The surface covered by the binder, a nanobody, lay on a cyanovirin-N domain-containing protein from Mortierella. It took in the target's N-terminal loop, a short helix, and neighbouring strands and loops. Every structure and binding outcome described here was computed, not measured.

Target sequence: MSGNFSQTSNRITLVDGHILSAHCRKANGEWNESKIDLNDFIGNEDGSFEWNGVNFSQTARDTSLLLGDEAKIVADLQSRDQHLKKSTLNLDERITNVDGRLVFGEF

Starting nanobody: QVQLVESGGALVQPGGSLRLSCAASGFTSSRGILRWYRQAPGKEREWVAGMAVKSGYKSYEDSVKGRFTISRDDARNTVYLQMNSLKPEDTAVYYCNVYSRRDYWGQGTQVTVSS

The two are predicted to dock like this:
Amino acid sequence: MSGNFSQTSNRITLVDGHILSAHCRKANGEWNESKIDLNDFIGNEDGSFEWNGVNFSQTARDTSLLLGDEAKIVADLQSRDQHLKKSTLNLDERITNVDGRLVFGEF
Amino acid sequence: QVQLVESGGALVQPGGSLRLSCAASGFTSSRGILRWYRQAPGKEREWVAGMAVKSGYKSYEDSVKGRFTISRDDARNTVYLQMNSLKPEDTAVYYCNVYSRRDYWGQGTQVTVSS
């Protein structure tokens, strides 16, 4: 299981509710700004975040980052019965800092 | 108590080899970026080698490529710098650094290459 981008990145922000931006530390000690579009690999399955889905932001409200020991996103996601369900996804599960670049990876 | 402690610095002859160790305690370096720096007297500290643990990337300053190798022993939470074909210009205090949310630095270990 790789990931843990937040351990080696700072200035972590969410742009337009779906673009993850961070300054990622490189092995040579320099920083690189990197962005990755979470809509390319996160979806909404009946009101819950889903890895390997797409376009979660189209049915999300109030998407935000929760930054602690791990970087998570939190949003109200529309379910099939059209209620909003609060959901959280730990981005550190599948997003890695590869020498200054944010990379989504399956393992 | 968070600490990085370097060891293994010594006086060696040109052409010799030396292995530096950096033991981390109070945190794990397994999620971080591991780096070695060195500082010769009267000079600024310079980056020597680095390794991103999760991705497996390694990179080296040009003057040490092919001679120095950075590595990590996960079971011992320890970072190594294997130094081969040592030259007088490698003489310096060597510092271990781990970045994981913040920078952690060791106190340094002296390497002297002299005949």

Numbering runs sequentially along each chain, without an antibody scheme. Every substitution was made in the nanobody, on the best design so far, called the template.

## Candidate 1: position 32

Glycine 32 to arginine altered a CDR1 residue that grazed the target's Thr8. Predicted affinity was far lower. No reliable pose emerged, perhaps because the loop had no room for a side chain there.

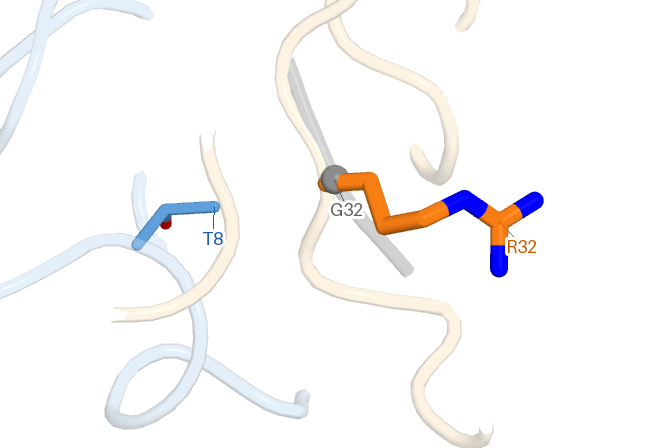
Glycine 32 to arginine is overlaid on the template's pose near Thr8, with the old residue gray, the new orange and the target blue. Only one of the repeated predictions is pictured each time, with dashes for its possible hydrogen bonds; the description keeps to bonds found in a majority of the models.

## Candidate 2: position 59

Serine 59 to valine changed a CDR2 residue in marginal contact with the target's Ala27. The candidate underperformed in silico. Its placement was uncertain, and so faint a contact did not explain the loss.

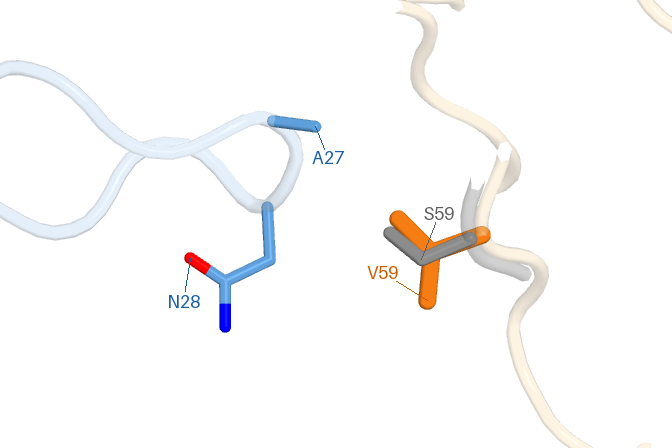
Serine 59 to valine is shown beside the target's Ala27 and Asn28.

## Candidate 3: position 32

Glycine 32 to serine put a small side chain beside the target's Thr8. A large predicted loss followed, with no dependable pose. Since serine fared like arginine, the loop may have needed glycine's tight fit or backbone freedom.

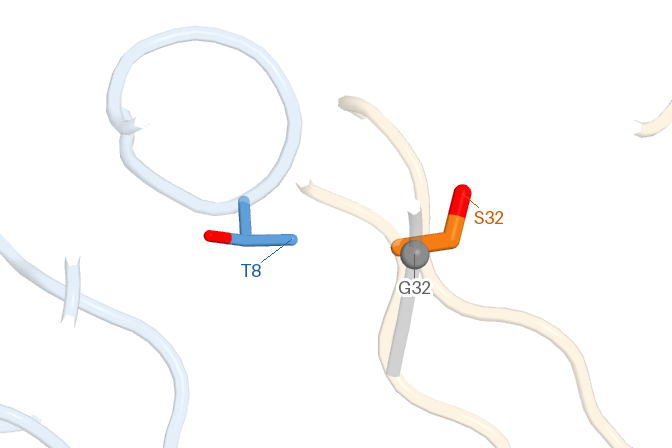
Glycine 32 to serine is overlaid on the template's pose near the target's Thr8.

## Candidate 4: position 99

Tyrosine 99 to asparagine removed a CDR3 ring that rested against the target's Thr8, Arg25 and Trp31. Predicted affinity decreased sharply. The complex was left uncertain; a short amide probably could not cover the same patch.

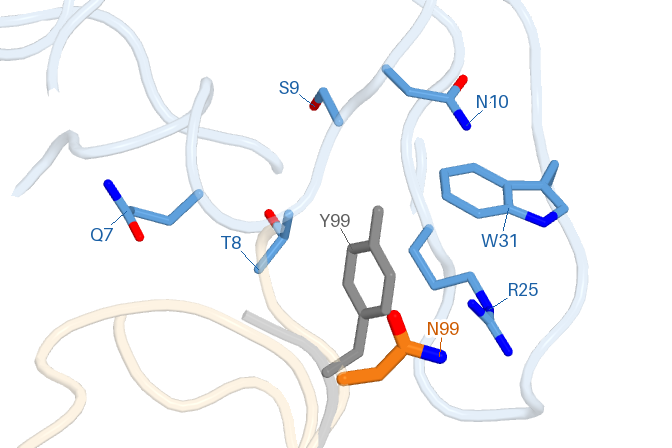
Tyrosine 99 to asparagine is overlaid on the template's pose near the target's Thr8, Arg25 and Trp31.

## Candidate 5: positions 100 and 102

Serine 100 to glycine came with arginine 102 to glutamate, both in CDR3. The serine had hydrogen-bonded to the target's Gln7, while the arginine had no lasting contact. The pair was far inferior by the score and yielded no trustworthy pose. Losing the hydrogen bond or reversing the charge could have been responsible.

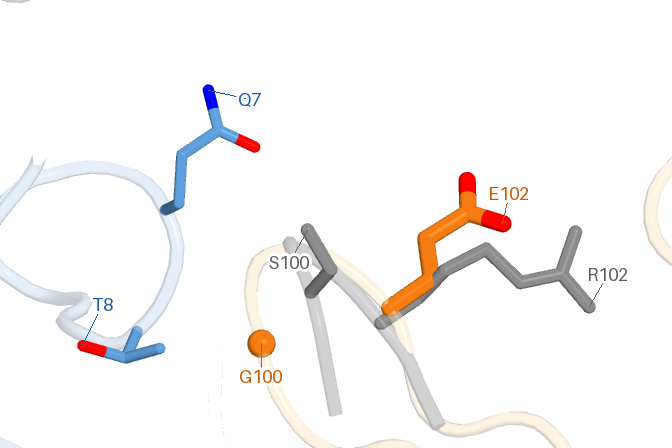
Serine 100 to glycine and arginine 102 to glutamate are overlaid on the template's pose near the target's Gln7 and Thr8.

## Candidate 6: position 101

Arginine 101 to serine shortened a CDR3 residue that lay against the target's Gln7 and Asp69. It had paired backbone to backbone with Gln7 and hydrogen-bonded to the main chain of Gly68 and Asp69. Predicted affinity was much lower, and the pose unresolved. Serine presumably lacked the reach for the Asp69 loop.

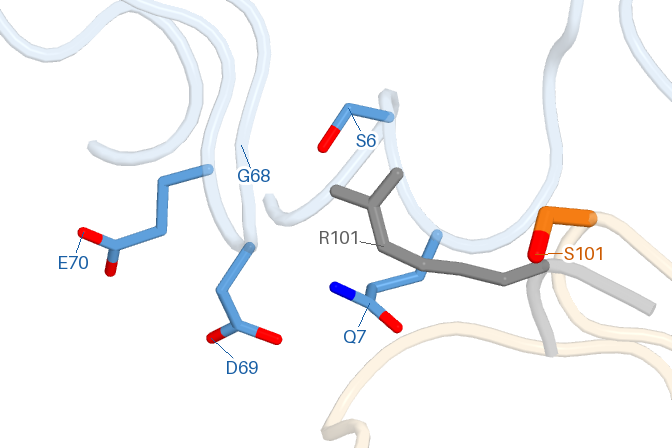
Arginine 101 to serine is overlaid on the template's pose near the target's Gln7, Gly68 and Asp69.

## Candidate 7: position 54

Lysine 54 to arginine changed a CDR2 residue that brushed the target's Met1, Gly3, Asn4 and Thr96. Predicted affinity increased, and this became the template. Arg54 hydrogen-bonded to the backbone of the target's Ser2, suggesting that its broad guanidinium group suited the exposed main chain.

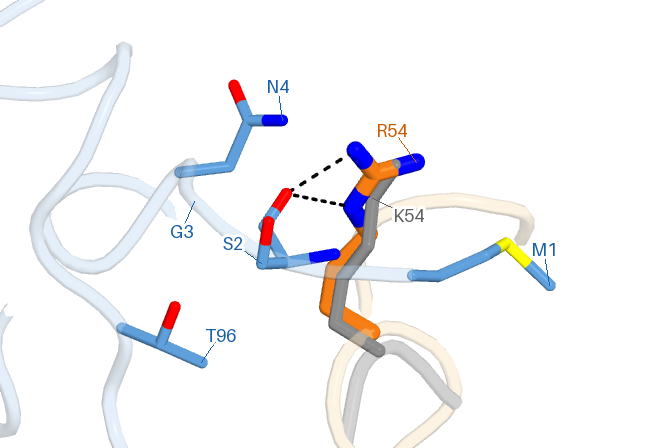
Lysine 54 to arginine is shown with the target's Met1 through Asn4 and Thr96.

## Candidate 8: position 101

Arginine 101 to tyrosine replaced the residue spanning the target's Gln7, Gly68 and Asp69. The candidate underperformed heavily in silico. No pose could be trusted; on this template, positive charge near the acidic Asp69 may have helped anchor CDR3.

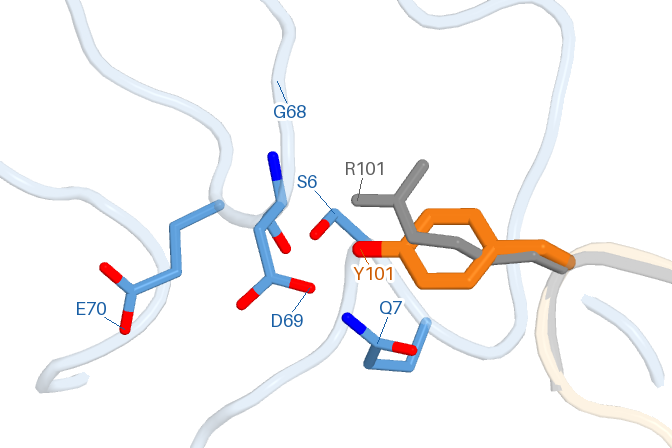
Arginine 101 to tyrosine is overlaid on the template's pose near the target's Gln7, Gly68 and Asp69.

## Candidate 9: position 33

Isoleucine 33 to proline altered a CDR1 residue nestled against the target's Thr8, Arg25 and Lys26. The predicted loss was large, and the docking uncertain. Proline probably gave up hydrophobic contact and may also have distorted the backbone.

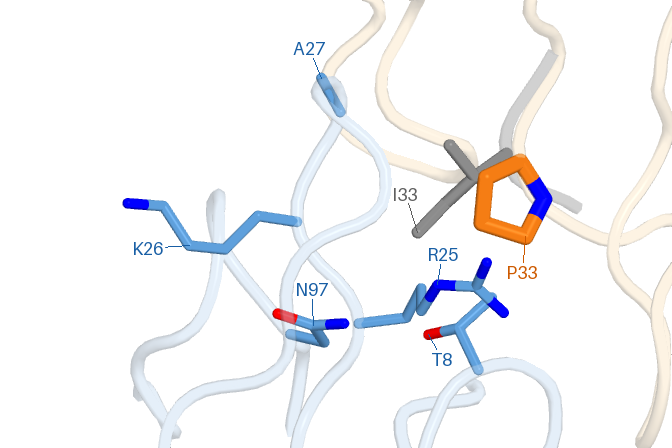
Isoleucine 33 to proline is overlaid on the template's pose near the target's Thr8, Arg25 and Lys26.

## Candidate 10: positions 99 and 100

Tyrosine 99 to proline was combined with serine 100 to tyrosine. The old ring had covered the target's Thr8, Arg25 and Trp31, and the serine had bonded to Gln7. Predicted affinity decreased steeply, with no settled pose. Shifting the ring along CDR3 may have disrupted both contacts, though the effects were inseparable.

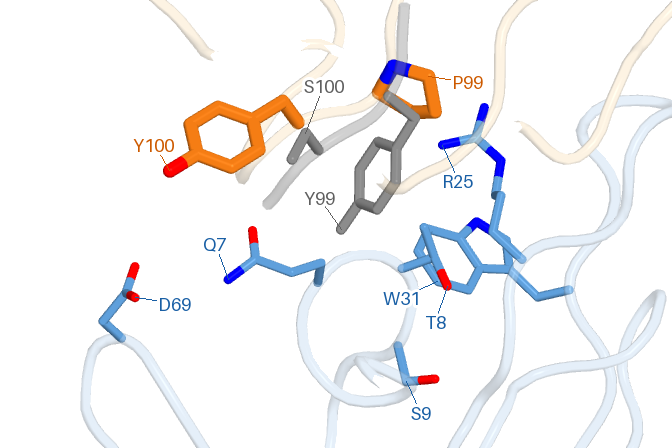
Tyrosine 99 to proline and serine 100 to tyrosine are overlaid on the template's pose near the target's Gln7, Thr8, Arg25 and Trp31.

## Candidate 11: position 35

Arginine 35 to methionine changed a CDR1 residue that touched the target's Ala27, Asn28 and Gly29, close to the likewise positive Arg25. The result was a predicted gain and a new template. Met35 touched only Gly29, and the nanobody's Arg101 lost its packing and hydrogen bond with Asp69. Relief of charge repulsion probably outweighed those losses.

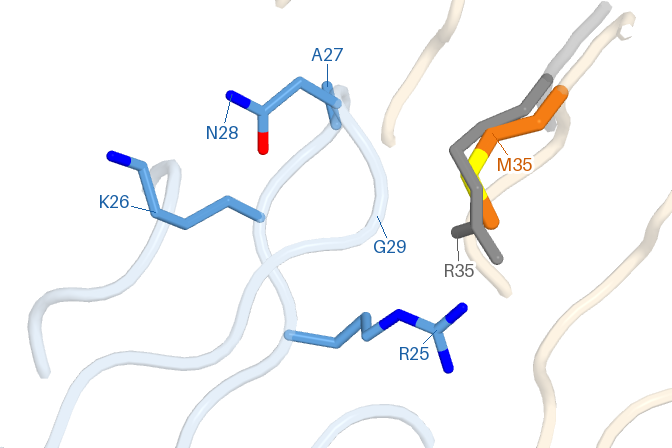
Arginine 35 to methionine is shown with the target's Arg25 through Gly29.

## Candidate 12: position 103

Aspartate 103 to tyrosine replaced the CDR3 residue salt-bridged to the target's Arg25. The candidate was greatly inferior by the score and had no credible pose. A neutral ring presumably could not stand in for the ion pair.

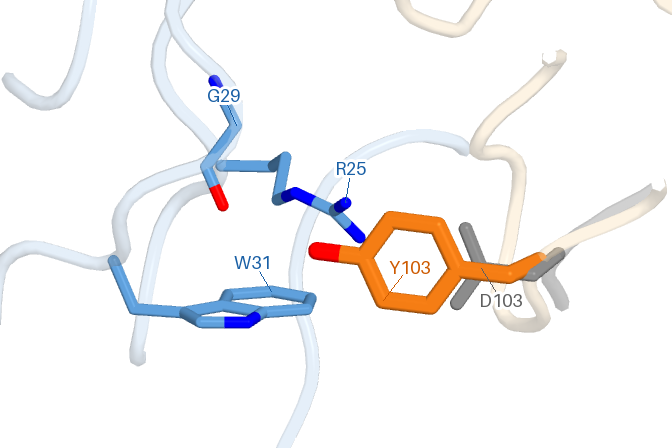
Aspartate 103 to tyrosine is overlaid on the template's pose near the target's Arg25, Gly29 and Trp31.

## Candidate 13: positions 33 and 35

Isoleucine 33 to alanine accompanied methionine 35 to arginine. The isoleucine had leaned on the target's Thr8 and Arg25, the methionine on Gly29. Predicted affinity was far lower, and the arrangement doubtful. Reduced packing and renewed repulsion may both have contributed.

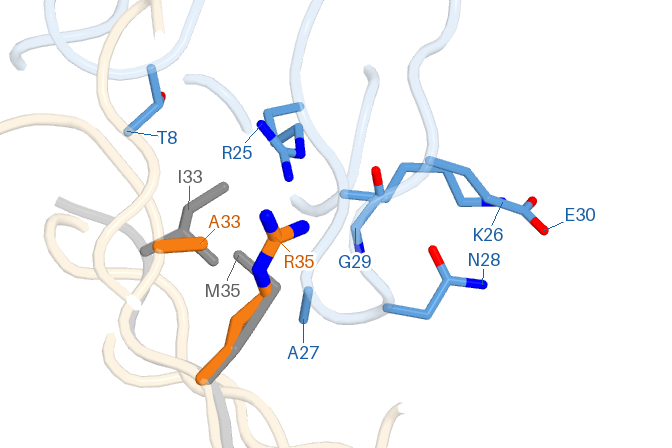
Isoleucine 33 to alanine and methionine 35 to arginine are overlaid on the template's pose near the target's Thr8, Arg25 and Gly29.

## Candidate 14: position 100

Serine 100 to glycine, this time alone, removed the side chain of a residue hydrogen-bonded to the target's Gln7. A large predicted loss resulted, without a reliable pose. The missing hydroxyl or a looser loop could explain it, and this substitution might have sufficed for candidate 5's decline.

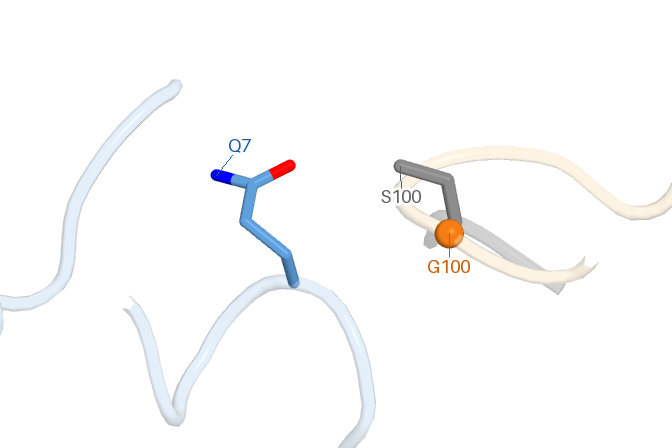
Serine 100 to glycine is shown beside the target's Gln7.

## Candidate 15: positions 31 and 100

Arginine 31 to glutamate, in CDR1, was joined by serine 100 to arginine. On this template Arg31 lay against the target's Asn4 and Gln7, and Ser100 bonded to Gln7. The pair outperformed the template in silico and replaced it.

Glu31 kept the old contacts, while Arg100 both hydrogen-bonded to Gln7 and packed against it. Elsewhere, the nanobody's Ile33 regained Ala27, and Arg54 and Arg101 bonded to the backbones of Gly3 and Asp69, respectively. Fuller enclosure of Gln7 may have helped, but neither substitution could be credited alone.

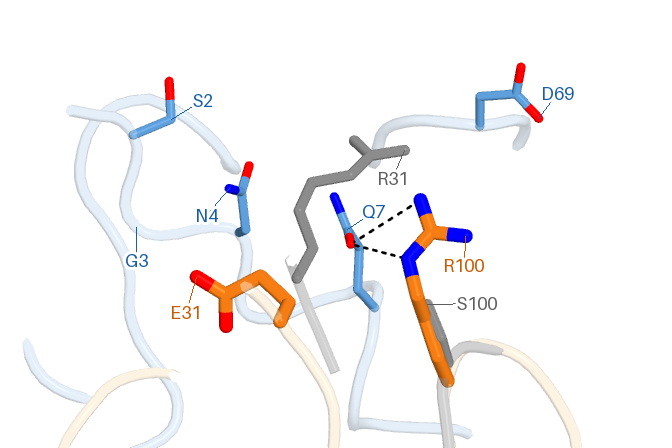
Arginine 31 to glutamate and serine 100 to arginine are shown with the target's Asn4, Gln7 and Asp69.

## Candidate 16: positions 54 and 101

Arginine 54 to isoleucine came with arginine 101 to tyrosine. Arg54 had bonded to the backbone of the target's Ser2 and Gly3 and touched Gly3 and Thr96; Arg101 had engaged Gln7 and Asp69. Predicted affinity decreased.

Ile54 retained only packing against Gly3, and the nanobody's Ile33 lost Ala27. Tyr101 preserved the arginine's contacts, so the pose tolerated tyrosine here, unlike in candidate 8. The missing hydrogen bonds at 54 were a plausible cause, though the lost charge at 101 may also have counted.

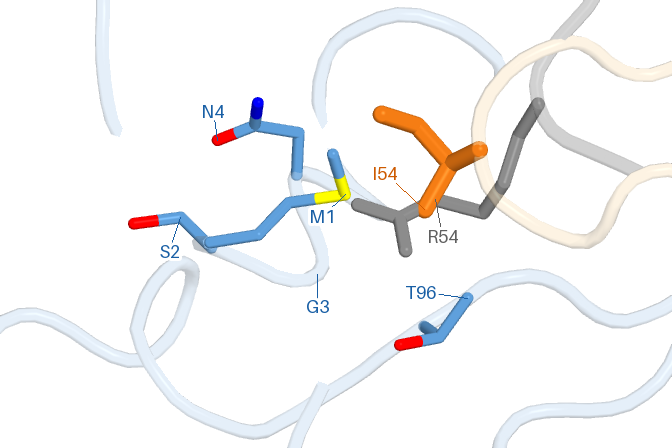
Arginine 54 to isoleucine is shown with the target's Ser2, Gly3 and Thr96.

## Candidate 17: position 50

Glycine 50 to phenylalanine changed a CDR2 residue that skimmed the target's Ala27. Predicted affinity was much lower. No convincing pose was found, possibly because the ring crowded the Ala27 loop.

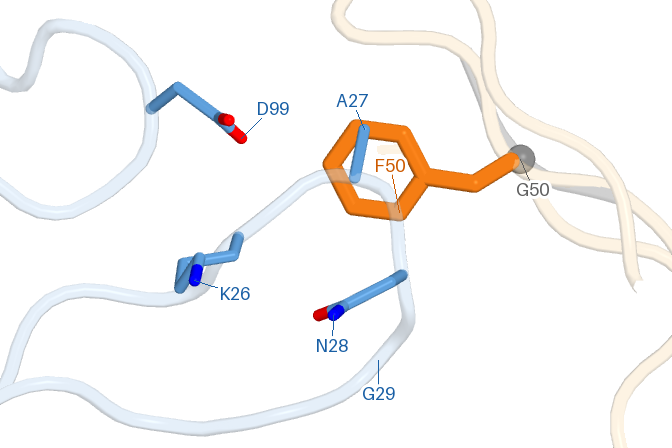
Glycine 50 to phenylalanine is overlaid on the template's pose near the target's Ala27, Asn28 and Asp99.

## What the target favored

Candidate 15 was the best overall, with a confidently modelled interface and far higher predicted affinity than the start. It carried Glu31, Met35, Arg54 and Arg100.

Final nanobody: QVQLVESGGALVQPGGSLRLSCAASGFTSSEGILMWYRQAPGKEREWVAGMAVRSGYKSYEDSVKGRFTISRDDARNTVYLQMNSLKPEDTAVYYCNVYRRRDYWGQGTQVTVSS

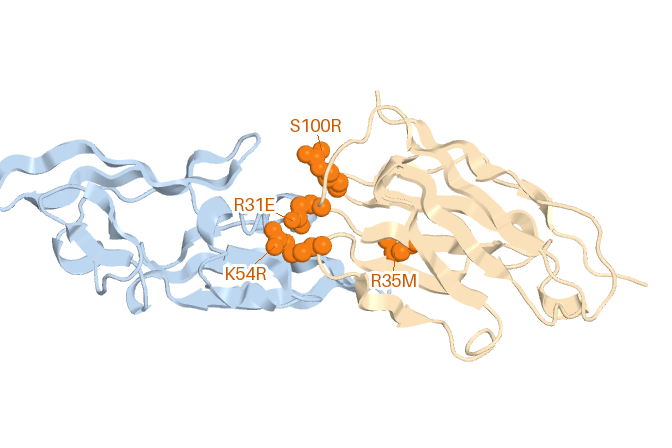
The final complex is shown with the target pale blue, the nanobody pale orange and the substituted side chains as orange spheres.

The predictions favored surrounding the target's Gln7 with hydrogen bonds and packing, supplied by the nanobody's Ser29, Glu31, Arg100 and Arg101, the last also reaching Asp69. Around the target's Arg25, they favored a branched hydrophobic residue at nanobody position 33, an aromatic ring at 99, an acid at 103 and a neutral side chain at 35. The target's N-terminal backbone was best matched by a long hydrogen-bond donor, arginine, at 54.

They disfavored positive charge at 35, loss of the salt bridge at 103, shorter side chains at 99 through 101, proline at 33 and valine at 59. They also favored leaving the glycines at 32 and 50 in place, although both made only slight contact with the target.